The target was a bacterial arsenate reductase.

Target sequence: MYKVYGIANCDTMKKAMTWLKENDIPFEFHDYKKKGIEKEKVQEWLTQKPWDVLINRAGTTWKKLSEEEKATDAATATELMLAKPSMIKRPIIEGDNIVMMGFNADNYQEVFK

Starting minibinder sequence: HEEEEYDEEEVERVIRELRRLGRRLERLGDYLAELVVRSGSRRALRIWRRYLRRFRRFLRRKYRRFRGSRRFRRIYDELEQEFEDDDD

This is the structural model for those sequences.
Amino acid sequence: MYKVYGIANCDTMKKAMTWLKENDIPFEFHDYKKKGIEKEKVQEWLTQKPWDVLINRAGTTWKKLSEEEKATDAATATELMLAKPSMIKRPIIEGDNIVMMGFNADNYQEVFK
Amino acid sequence: HEEEEYDEEEVERVIRELRRLGRRLERLGDYLAELVVRSGSRRALRIWRRYLRRFRRFLRRKYRRFRGSRRFRRIYDELEQEFEDDDD
């Protein structure tokens, strides 16, 4: 059973979850915009990936931040991800650890089948 | 559907062009973000969101032509996801 983290109303998430369903990969969806995300979960992710891999800096939410508000390390990135989860790249898919970030059908085929 | 033909050199040229346009879009975003911080400009944010949508639409049009290429699909997914807007 995989856990899929992200936001329900987004093109990338729809592609990813549709692929998983069509390929009979069981998963539980966590909408971090509706439910938020626990600090402990974010800290766990940061042991696996650098913070600048976890955050989408091309998006509007990051671009609106002042220089003082922008993350410069894992600690400041943690606070941003808790406060504004829409900056977190999506989906993040977990088995025991992160097994996938984003959507790419060829990578999904390789990882999940 | 109409079959579209391409060769690998054309795929590589398109990928380079898309990456160049993506970098230009990123620099524009940094400039507009500076305007938002300095002046509170909501117009700068609207301009940024409009360019994001235009770029992603352009990517989708190229996808139709080059979706047979695994290399192109990978780059398309990367860029489309990178520039998908996250602000409601």

All structures and outcomes below were computed with a structural model and remain plausible but untested predictions.

Arg74Met, in helix 3 of the binder, was predicted to be harmless but brought no gain. Both side chains only grazed the target's Asn104, so removing the charge apparently gave up little. The starting design remained the current lead.

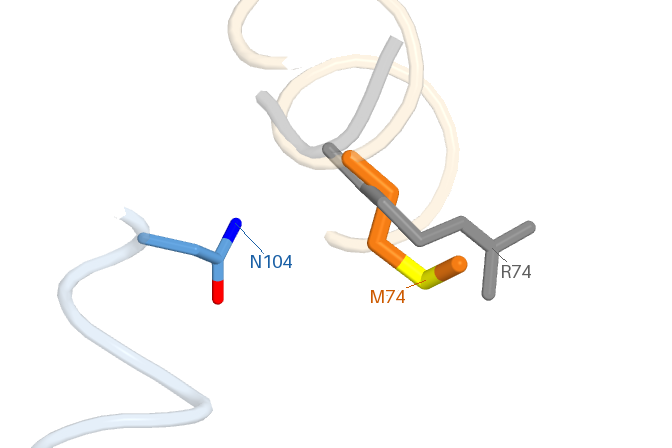
Arg74Met beside target Asn104, with the old side chain in gray, the new one in orange and the target residue in blue. These views use one predicted model apiece and draw its polar contacts as dashes; the discussion ignores those that don't recur across predictions.

Glu26Tyr and Ala33Glu in helix 1, with Gln81Val in helix 3, gave a large predicted loss, and the binder could not be placed reliably. Glu26 had formed a salt bridge with target Lys63, against which Ala33 had rested. Gln81 had lain against target Thr12, Gly102 and Phe103 and hydrogen-bonded to the Phe103 backbone. Tyrosine lacks the charge and valine the polar group for those bonds, although no single change could be blamed.

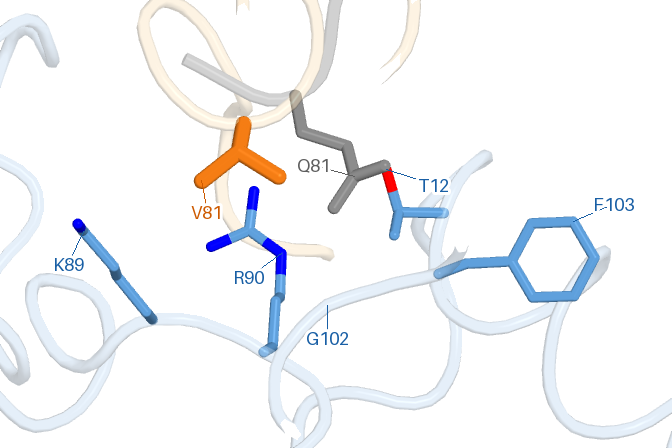
Gln81Val, overlaid on the earlier pose, with target Thr12, Lys89, Arg90, Gly102 and Phe103.

Ala33Glu, combined with Gln81Asn and Glu84Gln in helix 3, ranked higher and became the current lead. Where alanine had simply touched target Lys63, Glu33 formed salt bridges with Lys63 and Lys70 and a hydrogen bond to Trp62. Asn81 kept the bond to the target's Phe103 backbone. Glu84 had bonded to target Asp11 and Thr12 while holding its charge close to that of Asp11, whereas neutral Gln84 engaged target Asn56 and Arg90. Better charge matching plausibly outweighed the bonds lost at binder Asp30, Arg73 and Asp77, but the changes were not tested separately.

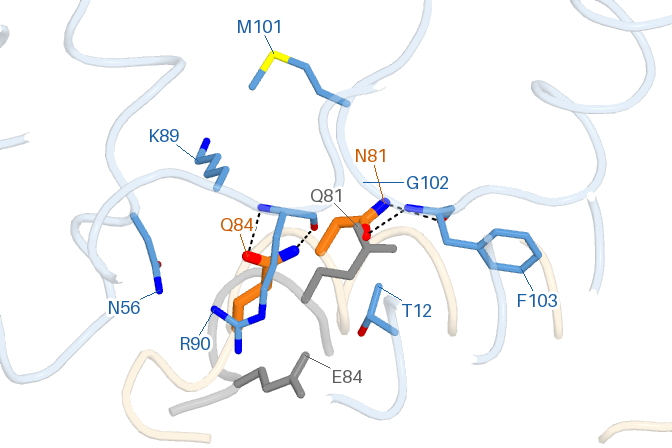
Glu84Gln and Gln81Asn with target Thr12, Asn56, Lys89, Arg90, Gly102 and Phe103.

Asp86Tyr, near the end of helix 3, was predicted to weaken binding greatly. The aspartate had hydrogen-bonded to the backbone of target Thr60 and Thr61 and to the Thr61 side chain, at the start of a helix, where a carboxylate is typically favorable. The tyrosine instead contacted target Ile7 and Lys33. It was not kept.

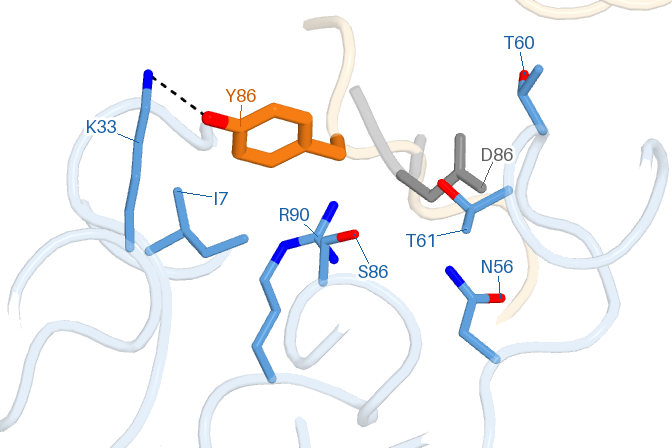
Asp86Tyr with target residues including Ile7, Lys33, Thr60 and Thr61.

Asp86Leu, at the same position, ranked about level with the current lead, which stayed in place. Leucine also gave up the threonine bonds and settled against target Ala58, while binder Asp30 and Arg42 gained bonds to target Lys63 and Lys64, respectively. The aspartate was therefore replaceable, suggesting that tyrosine's penalty came from its bulk or placement rather than from the missing bonds alone.

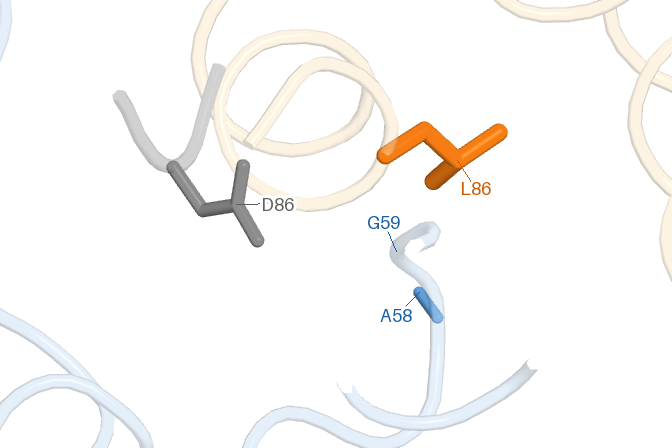
Asp86Leu near target Ala58 and Gly59, with the old binder overlaid on the new pose.

Arg70Pro, Phe83Ala and Asp85Met, all in helix 3, made the design far less likely to bind, by the model, which found no dependable arrangement for the complex. Arg70 had formed a salt bridge with target Asp106, Phe83 had brushed target Ala58, and the Asp85 backbone had bonded to target Arg90. Proline removes the charge and tends to break helices, making it a plausible but unproven cause.

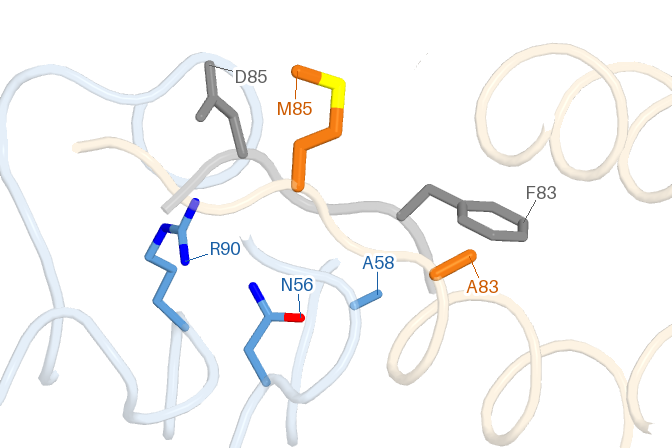
Asp85Met and Phe83Ala with target Asn56, Ala58 and Arg90.

Glu78Asp, in helix 3, produced a predicted gain and was carried forward. The glutamate had made no consistent contact, whereas the aspartate hydrogen-bonded to target Asn104. Since the charge was unchanged, the benefit probably came from a shorter, less flexible side chain holding its carboxylate in a better position.

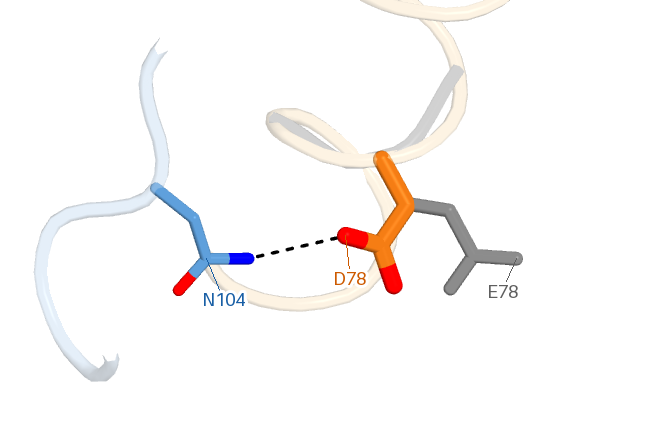
Glu78Asp beside target Asn104.

Arg74Asn, one helical turn earlier, was predicted to strengthen binding and joined the current lead. Arginine had only skimmed target Asn104 and Asp106, but asparagine bonded to Asn104 through both its backbone and its side chain. Methionine had made no difference here in the starting design, which suggested that a compact polar group mattered more than the removal of arginine.

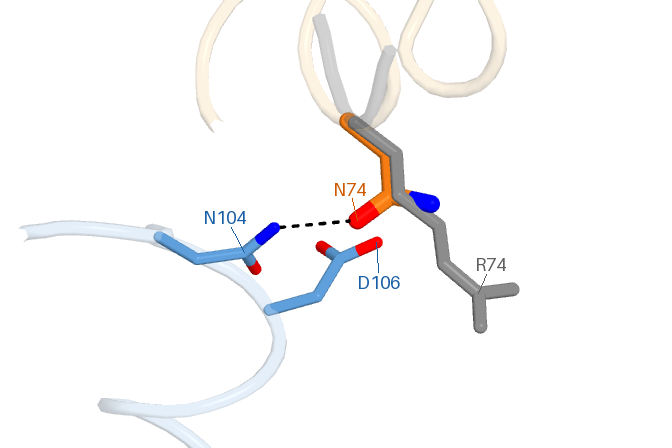
Arg74Asn with target Asn104 and Asp106.

Asp87Phe, at the end of helix 3, ranked higher and was adopted. The aspartate had made marginal contact with target Thr60, and the phenylalanine found no steady partner, so local contacts did not explain the gain. Elsewhere, binder Asp30 paired with target Lys63, binder Arg42 bonded to the target's Lys64 backbone, and binder Trp48 moved from target Ala58 to Thr60, while binder Asp78 lost its hydrogen bond. The effect may have been indirect.

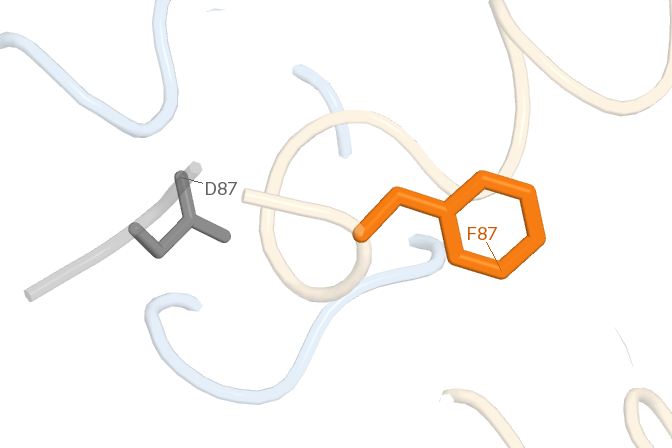
Asp87Phe, with the old binder overlaid on the new pose and no target residue near enough to draw.

Asp30Pro, in helix 1, was predicted to be very harmful. Proline lay against target Thr60 and Lys63 but could not keep the aspartate's salt bridge to Lys63. Nearby, binder Glu33 lost its bonds to target Trp62 and Lys63 and paired with Lys64. The lost charge and a distorted helix may both have contributed.

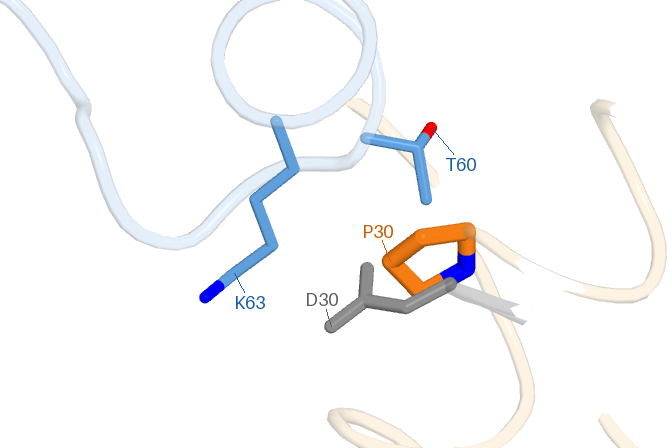
Asp30Pro near target Thr60 and Lys63, with the old binder overlaid on the new pose.

Arg60Asn in helix 2, with Asn81Leu and Gln84Asp in helix 3, ranked far lower and left the binder's position uncertain. Arg60 had formed a salt bridge with target Asp11, while Asn81 and Gln84 had bonded to the target backbone at Phe103 and Arg90, respectively. The design thus removed a complementary charge and two bonding amides, and added an acid that might repel Asp11. Their separate costs were unknown.

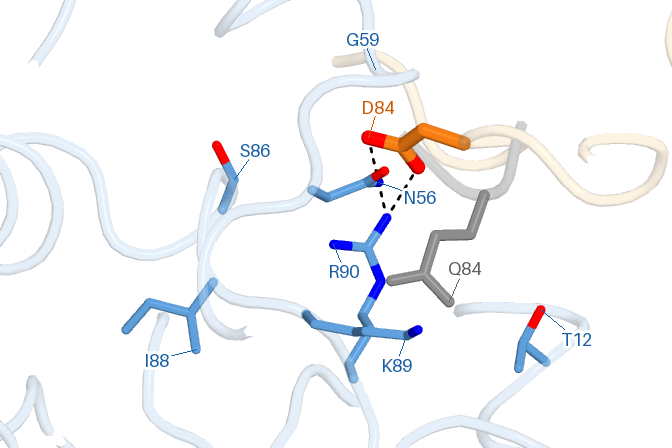
Gln84Asp with target residues including Thr12, Asn56, Lys89 and Arg90.

Glu12Arg and Val36Ile in helix 1, with Tyr76His in helix 3, led to a large predicted loss, with no trustworthy model of the complex. Glu12 had lacked a steady target contact, Val36 had rested on target Lys64, and Tyr76 had scarcely reached target Lys15. These modest contacts did not account for the result, and an effect on the binder's own fold was possible.

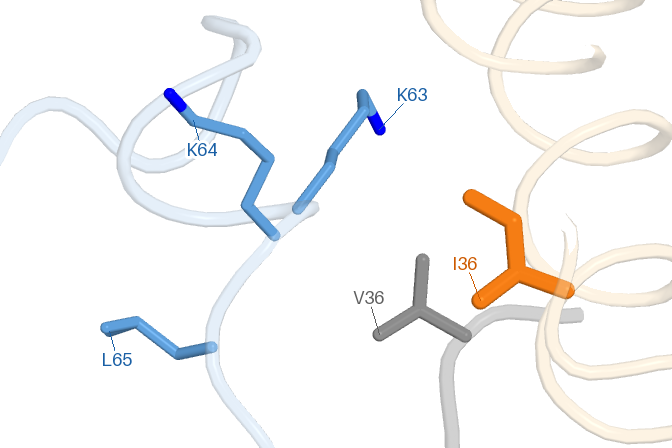
Val36Ile with target Lys63, Lys64 and Leu65.

Arg49Tyr, in helix 2, was predicted to weaken binding. Arginine had lain against target Thr60, whereas tyrosine made no lasting contact. The adjacent binder Trp48 also exchanged its packing against Thr60 for a hydrogen bond. A rigid ring may have followed this surface less well than the flexible arginine chain.

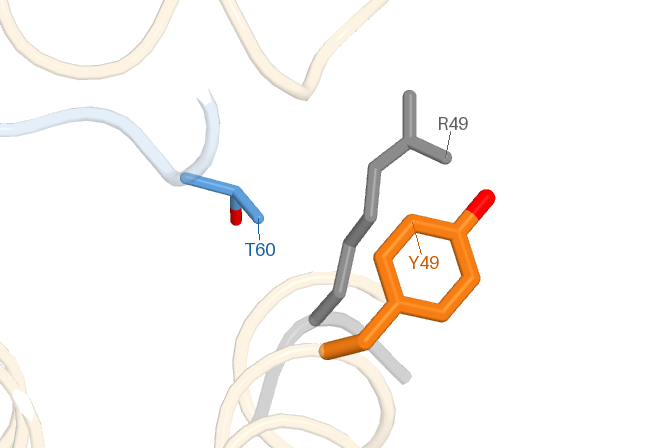
Arg49Tyr beside target Thr60.

With Glu80His, Gln84Glu and Asp85Leu in helix 3, the design was much less likely to bind, by the model, and had no well-defined placement. Glu80 had been at the fringe of target Asp11 and Thr12, and Gln84 had bonded to target Arg90. In the current lead, Asp85 had come to hydrogen-bond to target Thr60 and Thr61, which a leucine side chain cannot do. That loss or the returning charge at position 84 could have contributed.

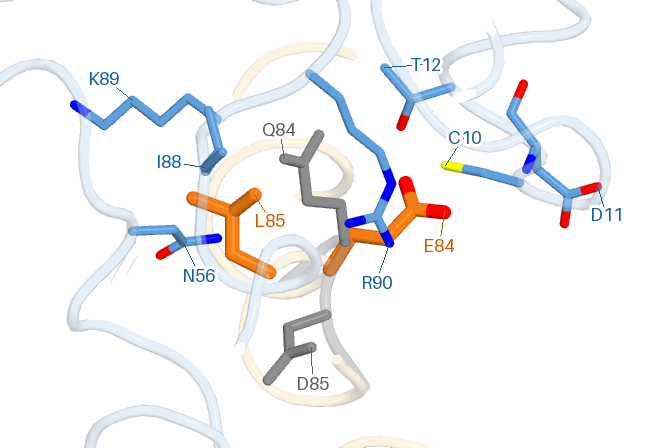
Gln84Glu and Asp85Leu, overlaid on the earlier pose, with target residues including Asp11, Thr12, Asn56 and Arg90.

Gly29Ser, Arg49Ile and Arg70Val, in helices 1, 2 and 3 respectively, together ranked far lower. Serine gained a hydrogen bond to target Lys63, which glycine had hardly touched, but binder Asp30 lost its salt bridge to that lysine. Isoleucine preserved the contact with target Thr60, while valine gave up the salt bridge to target Asp106. New salt bridges from binder Arg73 and Glu80 apparently did not compensate, and the responsible change was not isolated.

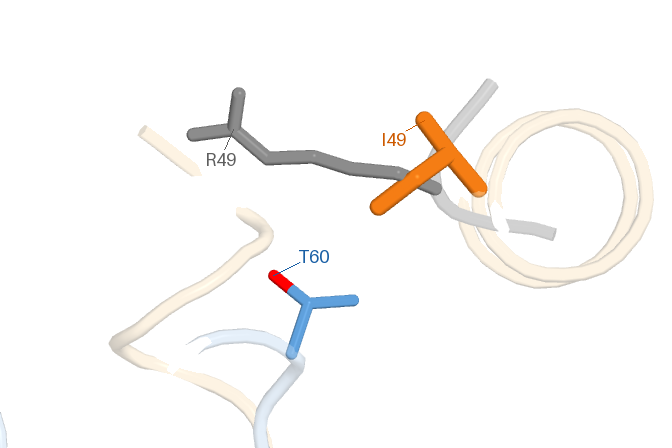
Arg49Ile beside target Thr60.

Glu33Leu in helix 1, with Tyr76Arg and Gln84Glu in helix 3, was predicted to be strongly harmful, and the binder shifted on the target. Leucine lay against target Thr60, Lys63 and Lys64 but lacked the salt bridges and hydrogen bond of Glu33. Position 76 lost its slight contact with target Lys15. Glu84 gained a salt bridge with target Arg90 and bonds to Asp11 and Thr12, yet brought its charge close to that of Asp11. Poorer charge matching at either site could explain the loss.

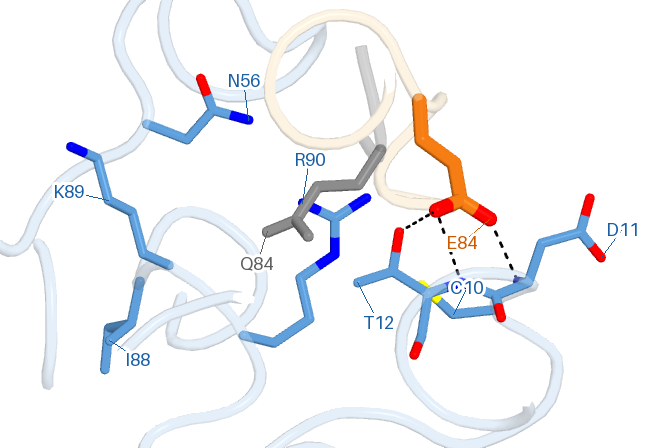
Gln84Glu with target residues including Cys10, Asp11, Thr12 and Arg90.

Trp48Phe, in helix 2, caused a large predicted loss. Phenylalanine still met target Thr60 and Lys63, as tryptophan had, and also reached Gly59. However, binder Val37, Arg42 and Leu45 lost interactions with target Glu67, Lys64 and Lys63, respectively. The larger indole ring may have been needed to seat the surrounding residues against the target.

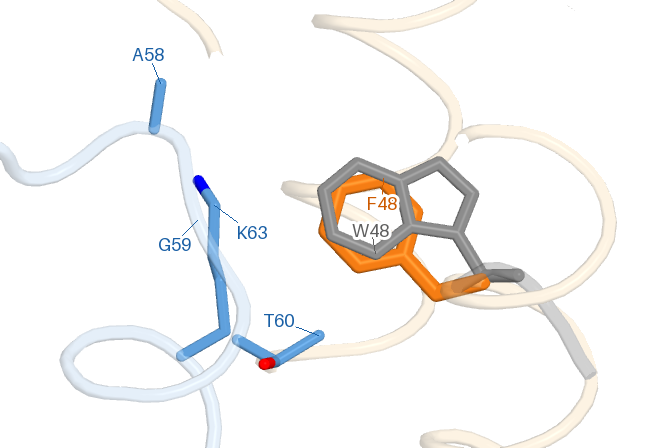
Trp48Phe with target Ala58, Gly59, Thr60 and Lys63.

Arg42Glu, in the loop between helices 1 and 2, was predicted to weaken binding sharply. Arginine had lain along target Lys64 and hydrogen-bonded to its backbone, while glutamate held no steady contact, and binder Leu45 lost contact with target Lys63. Despite the nearby lysines, this position seemed to need a long hydrogen-bond donor rather than a negative charge.

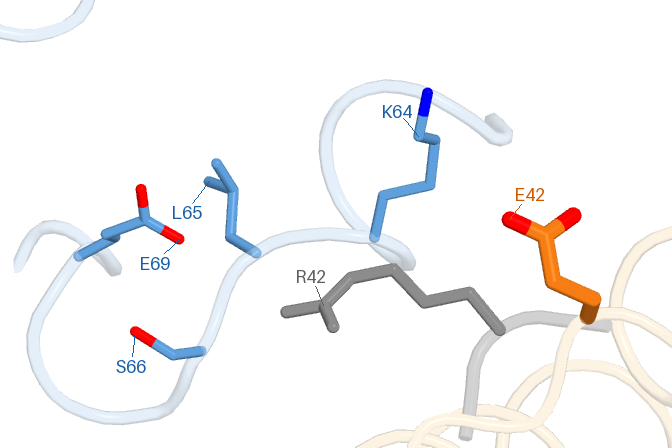
Arg42Glu with target Lys64, Leu65, Ser66 and Glu69.

The best design overall carried Ala33Glu, Arg74Asn, Glu78Asp, Gln81Asn, Glu84Gln and Asp87Phe. It ranked far higher than the starting design, and its interface was predicted with confidence.

Final sequence: HEEEEYDEEEVERVIRELRRLGRRLERLGDYLEELVVRSGSRRALRIWRRYLRRFRRFLRRKYRRFRGSRRFRNIYDDLENEFQDDFD

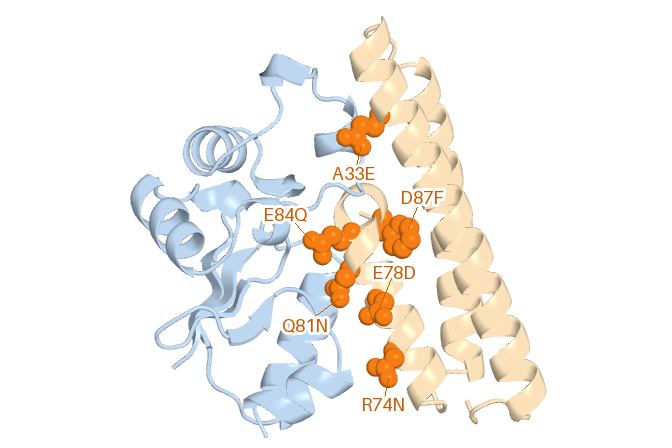
The final complex, with the target in pale blue, the binder in pale orange and the side chains that differ from the start as orange spheres.

Around the target's Thr60 to Lys70 segment, the predictions favored acids at binder positions 30 and 33 to pair with Lys63 and Lys70. These were accompanied by aliphatic side chains at 36, 37 and 45, tryptophan at 48, and arginines at 42 and 49. Binder arginines at 60 and 70 complemented target Asp11 and Asp106. Along helix 3, the predictions favored short polar residues at 74 and 78 near target Asn104, and neutral amides at 81 and 84 to bond with the target backbone. Binder Asp77 paired with target Lys15, Asp85 and Asp86 bonded around target Thr60, and phenylalanine was preferred to aspartate at 87 for no clear reason.

The predictions disfavored proline at binder position 30, an acid at 42, a smaller ring at 48, and tyrosine at 49 or 86. Less directly, since the evidence came from combined changes, they also argued against an acid at 84 near target Asp11 and against nonpolar replacements at 33, 70, 81 and 85.